# Fitting a nanobody to a DtxR family regulator

The surface this nanobody covers is mostly helical, with a patch of leucines, a short polar loop and several charged side chains around them. It belongs to a DtxR family transcriptional regulator from Tissierellia.

Target sequence: MSKSESQEMYLKTILLLRLGNQTSRSVDVANELGYSKASVSRAVSLLKGEKLIEVVEGGEIVFTNKGKEKALSVLERYKVLVKILKKLGLDDEEADEEACKLEHVIGDELYAKLKEFSEREDG

Starting nanobody: QVQLVESGGGLVRTGGSLRLSCAASGSISRFSFAKWYRQAPGLQREWIATIARRGTPLYASSVEGRFTGSRENEETVYLYLNNLEPEDTAVYYCEVFLKVELKNYWGQGTQVTVSS

Modelled complex:
């Protein structure tokens, strides 16, 4: 997994924890991903150094504007991919797993076409 | 649609044990993390445990060492209540987050009553 893909995975995970009303501290991220606390702590330090997140009192991770935009962009790709994959017959587990693989690697032009495709079939 | 059913509550004596279950039902159910809460009469709902998809569960200090959460399959989450005390009397709720829908689901709760 490239550095950029890894960062996107962490940002999306932090966002998902927050959307689910779960605390988003390093330990929460580690537990969600199944990674060591040390690995997650290092990743959090890198995201902070790039001004994508901040860590506030109590260890809670919060987004900067830049970080939130990046996290939302990855989440949007995930949602579009899940919708399409489920329409193709994948169950929730399969759609989640495959969307997580694809969301980081598909190009912008392909993504735009996939998004348009998913919106046409809402009717 | 996901429906959650808590079960396993009941009346036990001080020092007793119970196993609570939070089972998902419906056509499709995959959740990222599950949380247990409890609410005693006249009090605010209290977080007591978080069981992530992976990793070690987290507990509130009030129950750490006595309660154990586990995730034994993809649709059922358990909370083992040991060394129960009258102050543990409450309705116990589970909450899950379904990642593919970005939505939280709650059960209706199961009553735990601990007598002296």
């Amino acid at each position: 997994m490239s550095k950029s893909e890894s960062q996107e995975m962490y940002l999306k995970t932090i966002l998902l924890l927050r959307l689910g009303n779960q605390t988003s501290r390093s330990v929460d991220v580690a537990n969600e991903l199944g990674y060591s606390k040390a690995s997650v702590s290092r990743a959090v330090s890198l995201l902070k150094g790039e001004k994508l997140i901040e860590v506030v009192e109590g260890g809670e991770i919060v987004f900067t504007n830049k970080g939130k935009e990046k996290a939302l962009s990855v989440l949007e790709r995930y949602k579009v991919l899940v919708k399409i994959l489920k329409k193709l017959g994948l169950d929730d587990e399969e759609a989640d797993e495959e969307a997580c693989k694809l969301e980081h690697v598909i190009g912008d032009e392909l993504y735009a076409k996939l998004k348009e495709f998913s919106e046409r079939e809402d009717g | 649609q996901v429906q959650l059913v808590e079960s396993g509550g009941g009346l036990v004596r001080t020092g007793g044990s119970l196993r609570l279950s939070c089972a998902a039902s419906g056509s499709i159910s995959r959740f990222s993390f599950a949380k247990w809460y409890r609410q005693a009469p006249g009090l605010q709902r209290e977080w007591i445990a978080t069981i992530a998809r992976r990793g070690t569960p987290l507990y509130a200090s009030s129950v750490e060492g006595r309660f154990t959460g586990s995730r034994e399959n993809e649709e059922t989450v358990y909370l083992y209540l040991n060394n129960l005390e009258p102050e543990d009397t409450a309705v116990y709720y589970c909450e899950v987050f379904l990642k593919v829908e970005l939505k939280n689901y709650w059960g209706q709760g199961t009553q735990v009553t601990v007598s002296s």

All structures and outcomes here come from computation, and none has been measured at the bench. Each mutant is compared with the baseline, the best design so far. Mutations are always in the nanobody, and the partners they touch are in the target. Numbering runs sequentially along each chain, with no antibody scheme.

## 1. Ser32→Phe

Ser32, in CDR1, hydrogen-bonds to target Glu32. The calculation favors phenylalanine here, and the mutant becomes the baseline. The ring lies against target Thr13, Leu16, Leu17 and Glu32, probably covering a greasy patch that serine cannot reach.

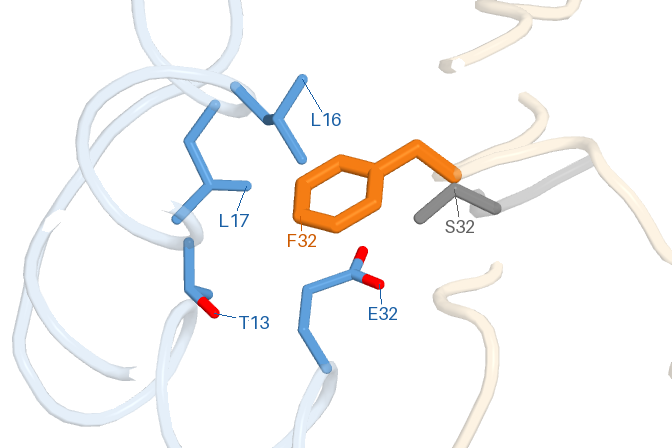
Ser32→Phe beside target Thr13, Leu16, Leu17 and Glu32, with the old side chain gray, the new one orange and the target blue. Only one of the repeated predictions is pictured each time, with dashes for its possible hydrogen bonds; some don't hold up in repeat predictions, and the text doesn't count them.

## 2. Phe33→Ile

Next door, Phe33 rests on target Gly20 and Gln22. Isoleucine underperforms badly in silico. It keeps only Gly20, and nanobody Lys35 loses its hydrogen bond to Gln22, suggesting a poorer fit to the target's loop in this background.

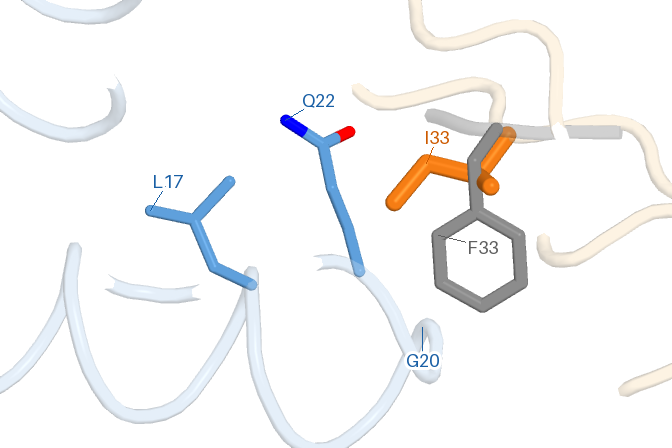
Phe33→Ile near target Leu17, Gly20 and Gln22, with the old nanobody overlaid on the new pose.

## 3. Phe32→Ile

Phe32 spans target Thr13, Leu16, Leu17 and Glu32. The mutant is disfavored by the calculation. Isoleucine reaches just Leu16 and Glu32, so the ring's breadth seems to matter as well as its hydrophobicity.

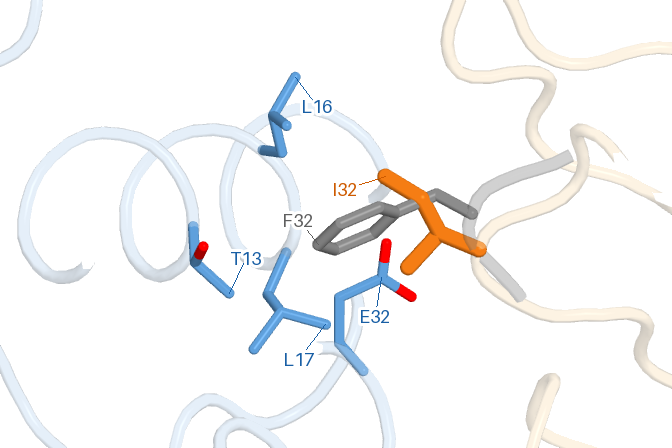
Phe32→Ile with target Thr13, Leu16, Leu17 and Glu32.

## 4. Ser29→Leu/Arg54→Pro/Leu102→Phe/Asn104→Ser

Ser29 grazes target Glu93, and Arg54 in CDR2 pairs backbone to backbone with Asn31. In CDR3, Leu102 meets Leu75 and Lys79, while Asn104 bonds to the Gly20 backbone.

The calculation strongly disfavors this set and cannot place it reliably. Proline may disrupt the backbone pairing, but no mutation is isolated.

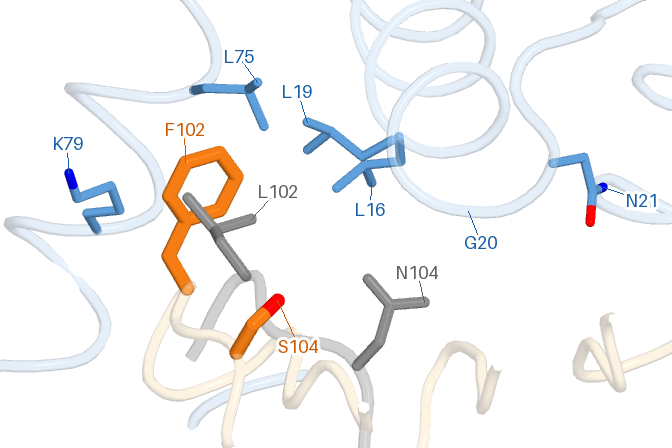
Leu102→Phe/Asn104→Ser near target Leu19, Gly20, Leu75 and Lys79.

## 5. Ile28→Val/Phe33→Ile/Val100→Thr/Asn104→His

Ile28 has no consistent partner, and Phe33 sits on target Gly20 and Gln22. In CDR3, Val100 touches Tyr78 and Asn104 bonds to the Gly20 backbone. This mutant outperforms the baseline in silico, and all four mutations carry forward.

Thr100 contacts Val82 and hydrogen-bonds to Asp92, His104 bonds to the Leu19 backbone, and Val28 skims Asp92. Ile33, costly alone, now reaches Leu17, Gly20 and Gln22, so its fit apparently depends on the accompanying mutations.

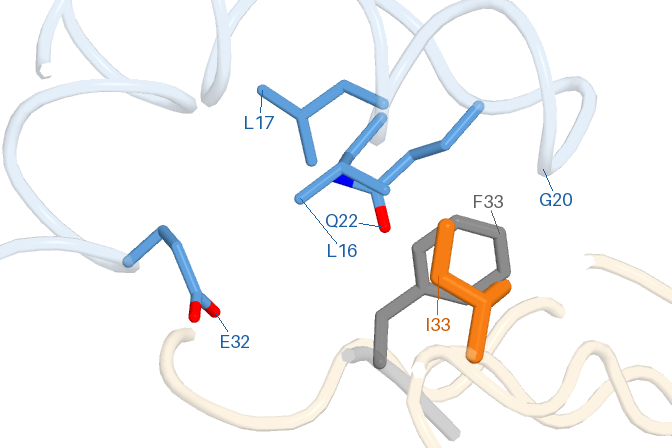
Phe33→Ile among target Leu16, Leu17, Gly20, Gln22 and Glu32.

## 6. Ser29→Thr/Arg53→Gly/Thr100→Ser/Leu102→Val

Ser29 brushes target Asp92, and Arg53 in CDR2 forms a salt bridge with Glu32. Thr100 holds Val82 and Asp92, and Leu102 meets Leu75 and Lys79. The combination underperforms in silico.

Thr29 stays peripheral, Gly53 bonds to Glu32 through its backbone, and Val102 adds Leu19. Ser100 makes only faint contacts and loses the Asp92 bond, one plausible cost.

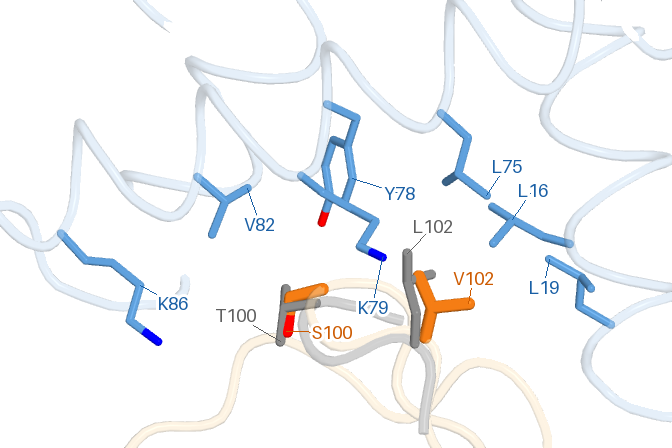
Thr100→Ser/Leu102→Val near target Leu19, Leu75, Tyr78, Lys79 and Val82.

## 7. Ser29→Arg/Arg53→Lys/His104→Phe

Ser29 lies at the edge of target Asp92, Arg53 pairs with Glu32, and His104 bonds to the Leu19 backbone. The mutant is heavily disfavored by the calculation.

Arg29 merely grazes Asp91 and Asp92, Lys53 touches Glu32 without a salt bridge, and Phe104 rests on Gly20 and Asn21. Trading two polar links for simple packing may be responsible.

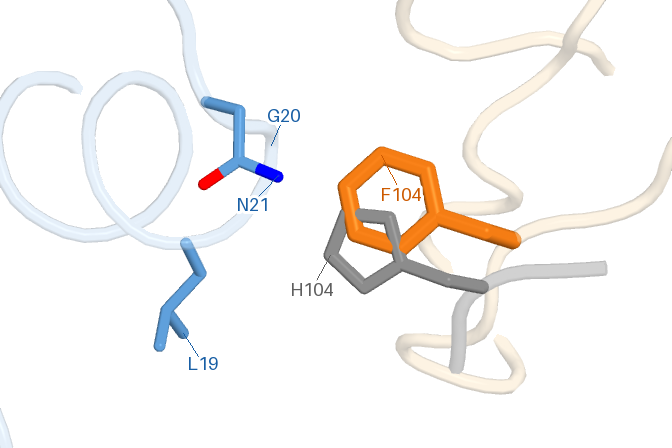
His104→Phe beside target Leu19, Gly20 and Asn21.

## 8. Thr100→Arg

Thr100 sits against target Val82 and hydrogen-bonds to Asp92. In silico, arginine underperforms by a wide margin. It gains a salt bridge to Asp92 but comes close to target Lys86, and nanobody Ile33 loses Leu17. Bulk and charge repulsion probably outweigh the new pairing.

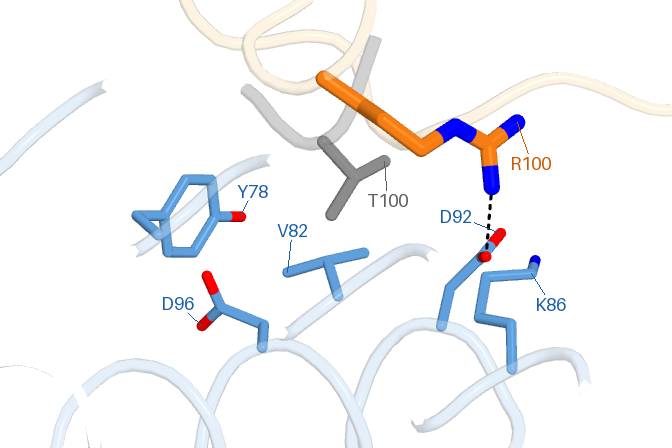
Thr100→Arg with target Tyr78, Val82, Lys86, Asp92 and Asp96.

## 9. Phe32→Thr/Thr56→Ile/Thr100→Tyr

Phe32 covers target Leu16, Leu17 and Glu32, Thr56 in CDR2 skims Asn31, and Thr100 engages Val82 and Asp92. The calculation sharply disfavors the trio, and no dependable complex emerges. Removing the ring at 32 and crowding position 100 could both contribute.

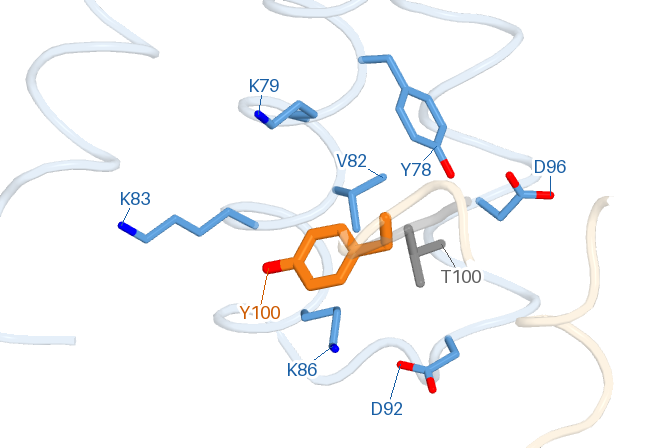
Thr100→Tyr near target Tyr78, Val82, Lys86 and Asp92.

## 10. Arg30→Ser

Arg30, in CDR1, leans on target Glu93. The calculation is essentially indifferent to serine, and the baseline keeps arginine. Ser30 has no lasting contact, which suggests that the Glu93 contact adds little.

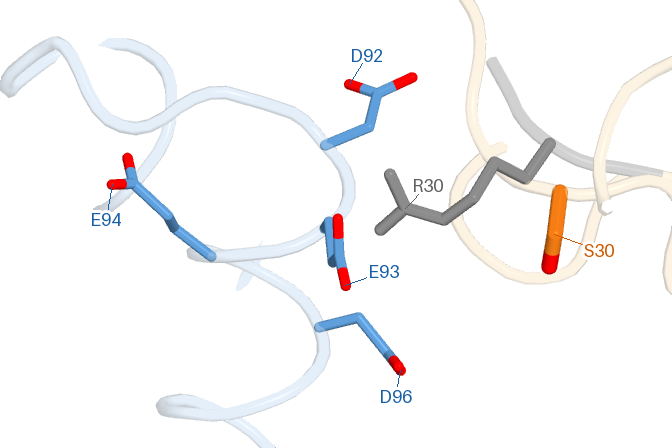
Arg30→Ser beside target Asp92, Glu93, Glu94 and Asp96.

## 11. Phe32→Leu/Ala52→Thr/Thr100→Gly/Leu102→Asn

Phe32 lies on target Leu16, Leu17 and Glu32, and Ala52 in CDR2 just reaches Gln22. Thr100 contacts Val82 and Asp92, and Leu102 contacts Leu75 and Lys79.

This mutant underperforms severely in silico, and its placement is uncertain. Removing nonpolar packing at several sites is a possible cause.

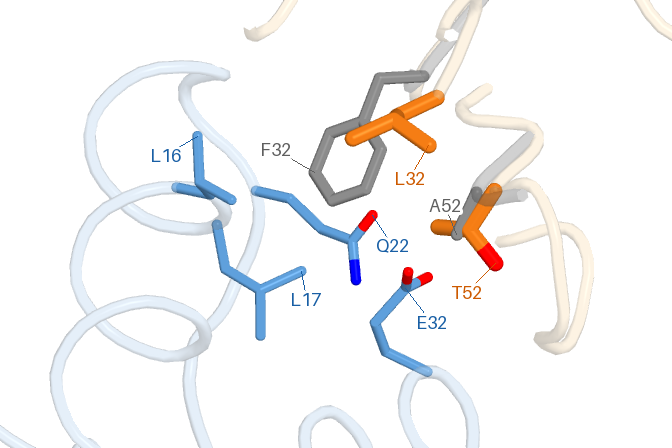
Phe32→Leu/Ala52→Thr overlaid on the baseline's pose, with target Leu16, Leu17, Gln22 and Glu32.

## 12. Gly55→Val

Gly55, in CDR2, makes glancing contact with target Asn31. Valine is disfavored by the calculation. It only brushes Gln22, Asp28 and Asn31, while nanobody Ile33 loses Leu17. The loop may need glycine's backbone freedom.

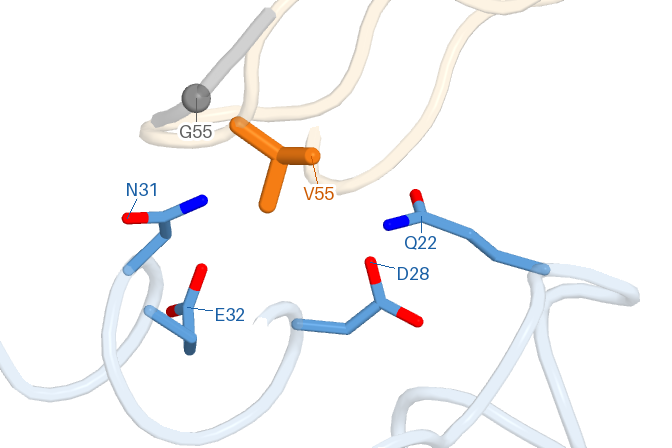
Gly55→Val near target Gln22, Asp28, Asn31 and Glu32.

## 13. Val28→Asn/Ile33→Gln/Phe97→Ile

Val28 grazes target Asp92, Ile33 meets Leu17, Gly20 and Gln22, and Phe97 in CDR3 covers Leu19 and Gly20. The mutant is strongly disfavored, and the calculation finds no convincing arrangement. A polar residue at 33 and a smaller one at 97 may suit this leucine-rich surface poorly.

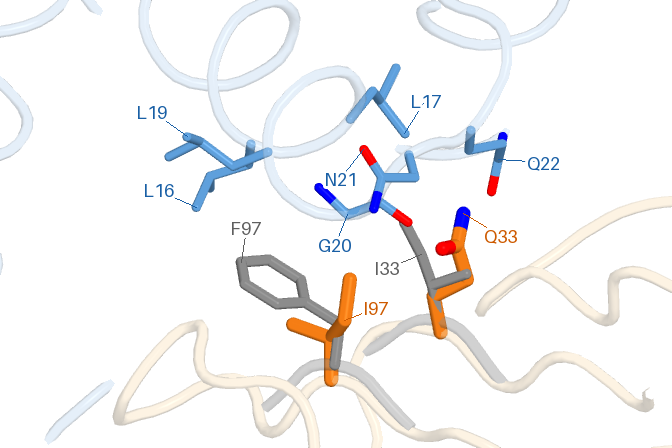
Ile33→Gln/Phe97→Ile overlaid on the baseline's pose, with target Leu17, Leu19, Gly20 and Gln22.

## 14. Thr50→Met/Arg53→His/Lys99→Ile/Thr100→Gly

In CDR2, Thr50 skims target Gln22 and Arg53 pairs with Glu32. In CDR3, Lys99 lies along Leu16 and Tyr78 and forms a salt bridge with Asp96, despite nearby target Lys12. Thr100 holds Val82 and Asp92. Together, the mutations underperform in silico.

Met50 grazes Asn21, His53 hydrogen-bonds to Glu32, Ile99 keeps only Tyr78, and the Gly100 backbone bonds to Lys79. Losing the links to both aspartates is a likely cost.

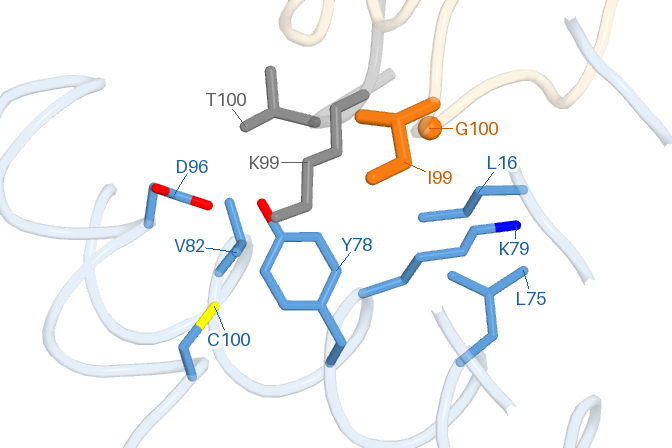
Lys99→Ile/Thr100→Gly with target Leu16, Tyr78, Lys79, Val82 and Asp96.

## 15. Arg53→His

Arg53 makes a salt bridge with target Glu32. Histidine alone is favored by the calculation and joins the baseline. It both hydrogen-bonds to Glu32 and rests against it, so a snug polar fit may count for more than charge. This also points to the other mutations as the trouble in mutant 14.

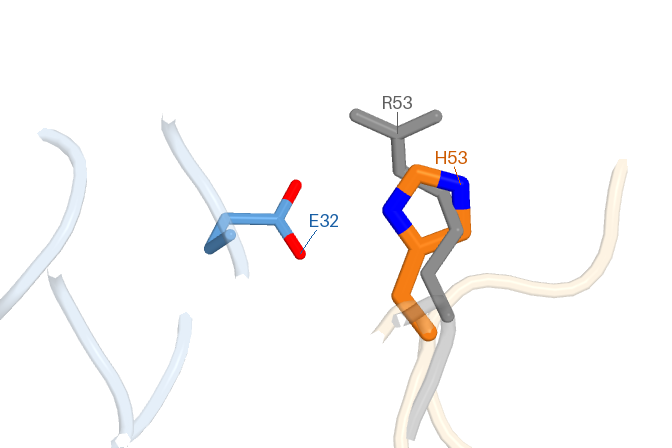
Arg53→His beside target Glu32.

## 16. Ile33→Val

Ile33 touches target Leu17, Gly20 and Gln22. The calculation disfavors valine. One carbon smaller, it loses Leu17, and although nanobody Phe32 picks up that contact, this apparently does not compensate.

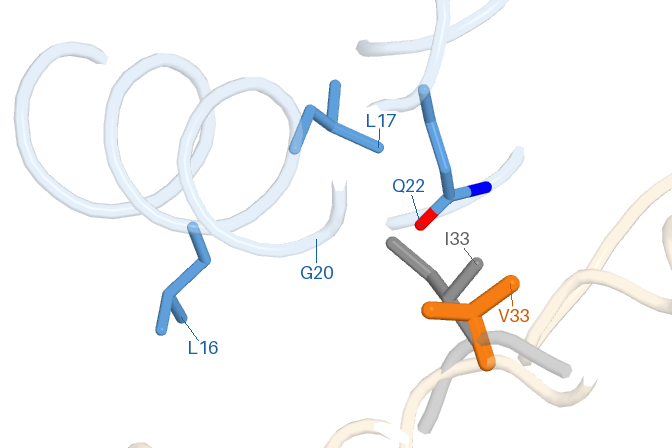
Ile33→Val with target Leu16, Leu17, Gly20 and Gln22.

## 17. Thr56→Pro/Leu98→Ile/Leu102→Val

Neither Thr56 in CDR2 nor Leu98 in CDR3 has a regular partner, while Leu102 meets target Leu75 and Lys79. The mutant outperforms the baseline in silico and replaces it.

Pro56 brushes Asn31, Ile98 still lacks a partner, and Val102 keeps Leu75 and Lys79. These contacts do not explain the gain.

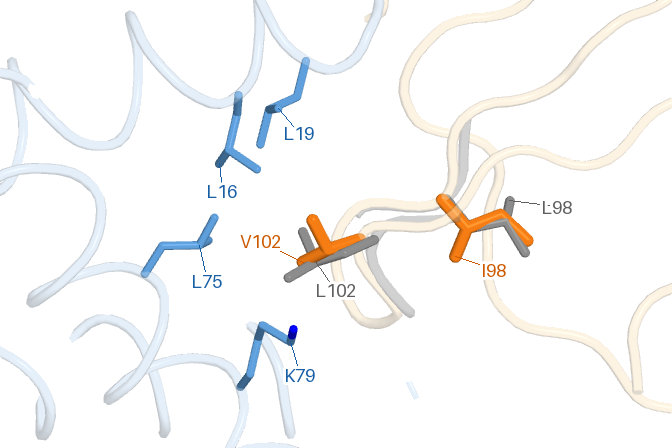
Leu98→Ile/Leu102→Val with target Leu16, Leu19, Leu75 and Lys79.

## What this target wants

Mutant 17 is the overall best and far outperforms the starting nanobody in silico. It carries Ile28→Val/Ser32→Phe/Phe33→Ile/Arg53→His/Thr56→Pro/Leu98→Ile/Val100→Thr/Leu102→Val/Asn104→His, and its interface is predicted with confidence.

Final nanobody: QVQLVESGGGLVRTGGSLRLSCAASGSVSRFFIAKWYRQAPGLQREWIATIAHRGPPLYASSVEGRFTGSRENEETVYLYLNNLEPEDTAVYYCEVFIKTEVKHYWGQGTQVTVSS

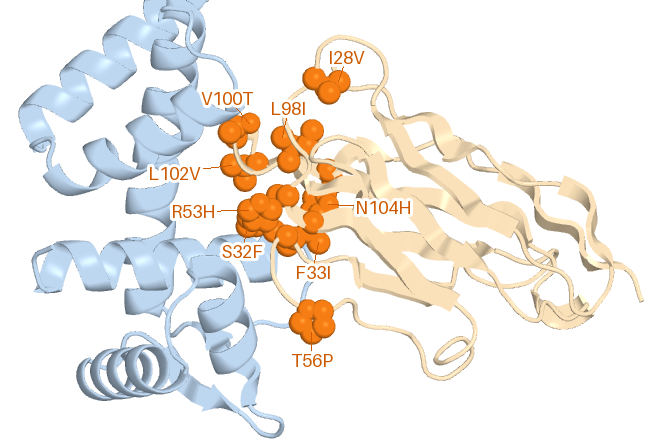
The final complex, with the target pale blue, the nanobody pale orange and side chains that differ from the start as orange spheres.

The predictions favor hydrophobic cover from target Leu16 to Gly20. That means a broad ring at nanobody position 32 and, alongside the other mutations of mutant 5, isoleucine at 33. Nanobody Phe97 shares this patch and Val102 covers target Leu75 and Lys79, though neither position is tested alone.

Around that core, they favor compact hydrogen-bonding side chains: His53 for target Glu32, and Thr100 for target Asp92. The best design also pairs Lys99 with target Asp96 and His104 with the target's Leu19 backbone, on evidence from combined mutations only.

By the same predictions, the changes to avoid are shrinking Phe32 or Ile33, replacing Gly55 with a branched residue like valine, and putting a long positive side chain at position 100, beside target Lys86.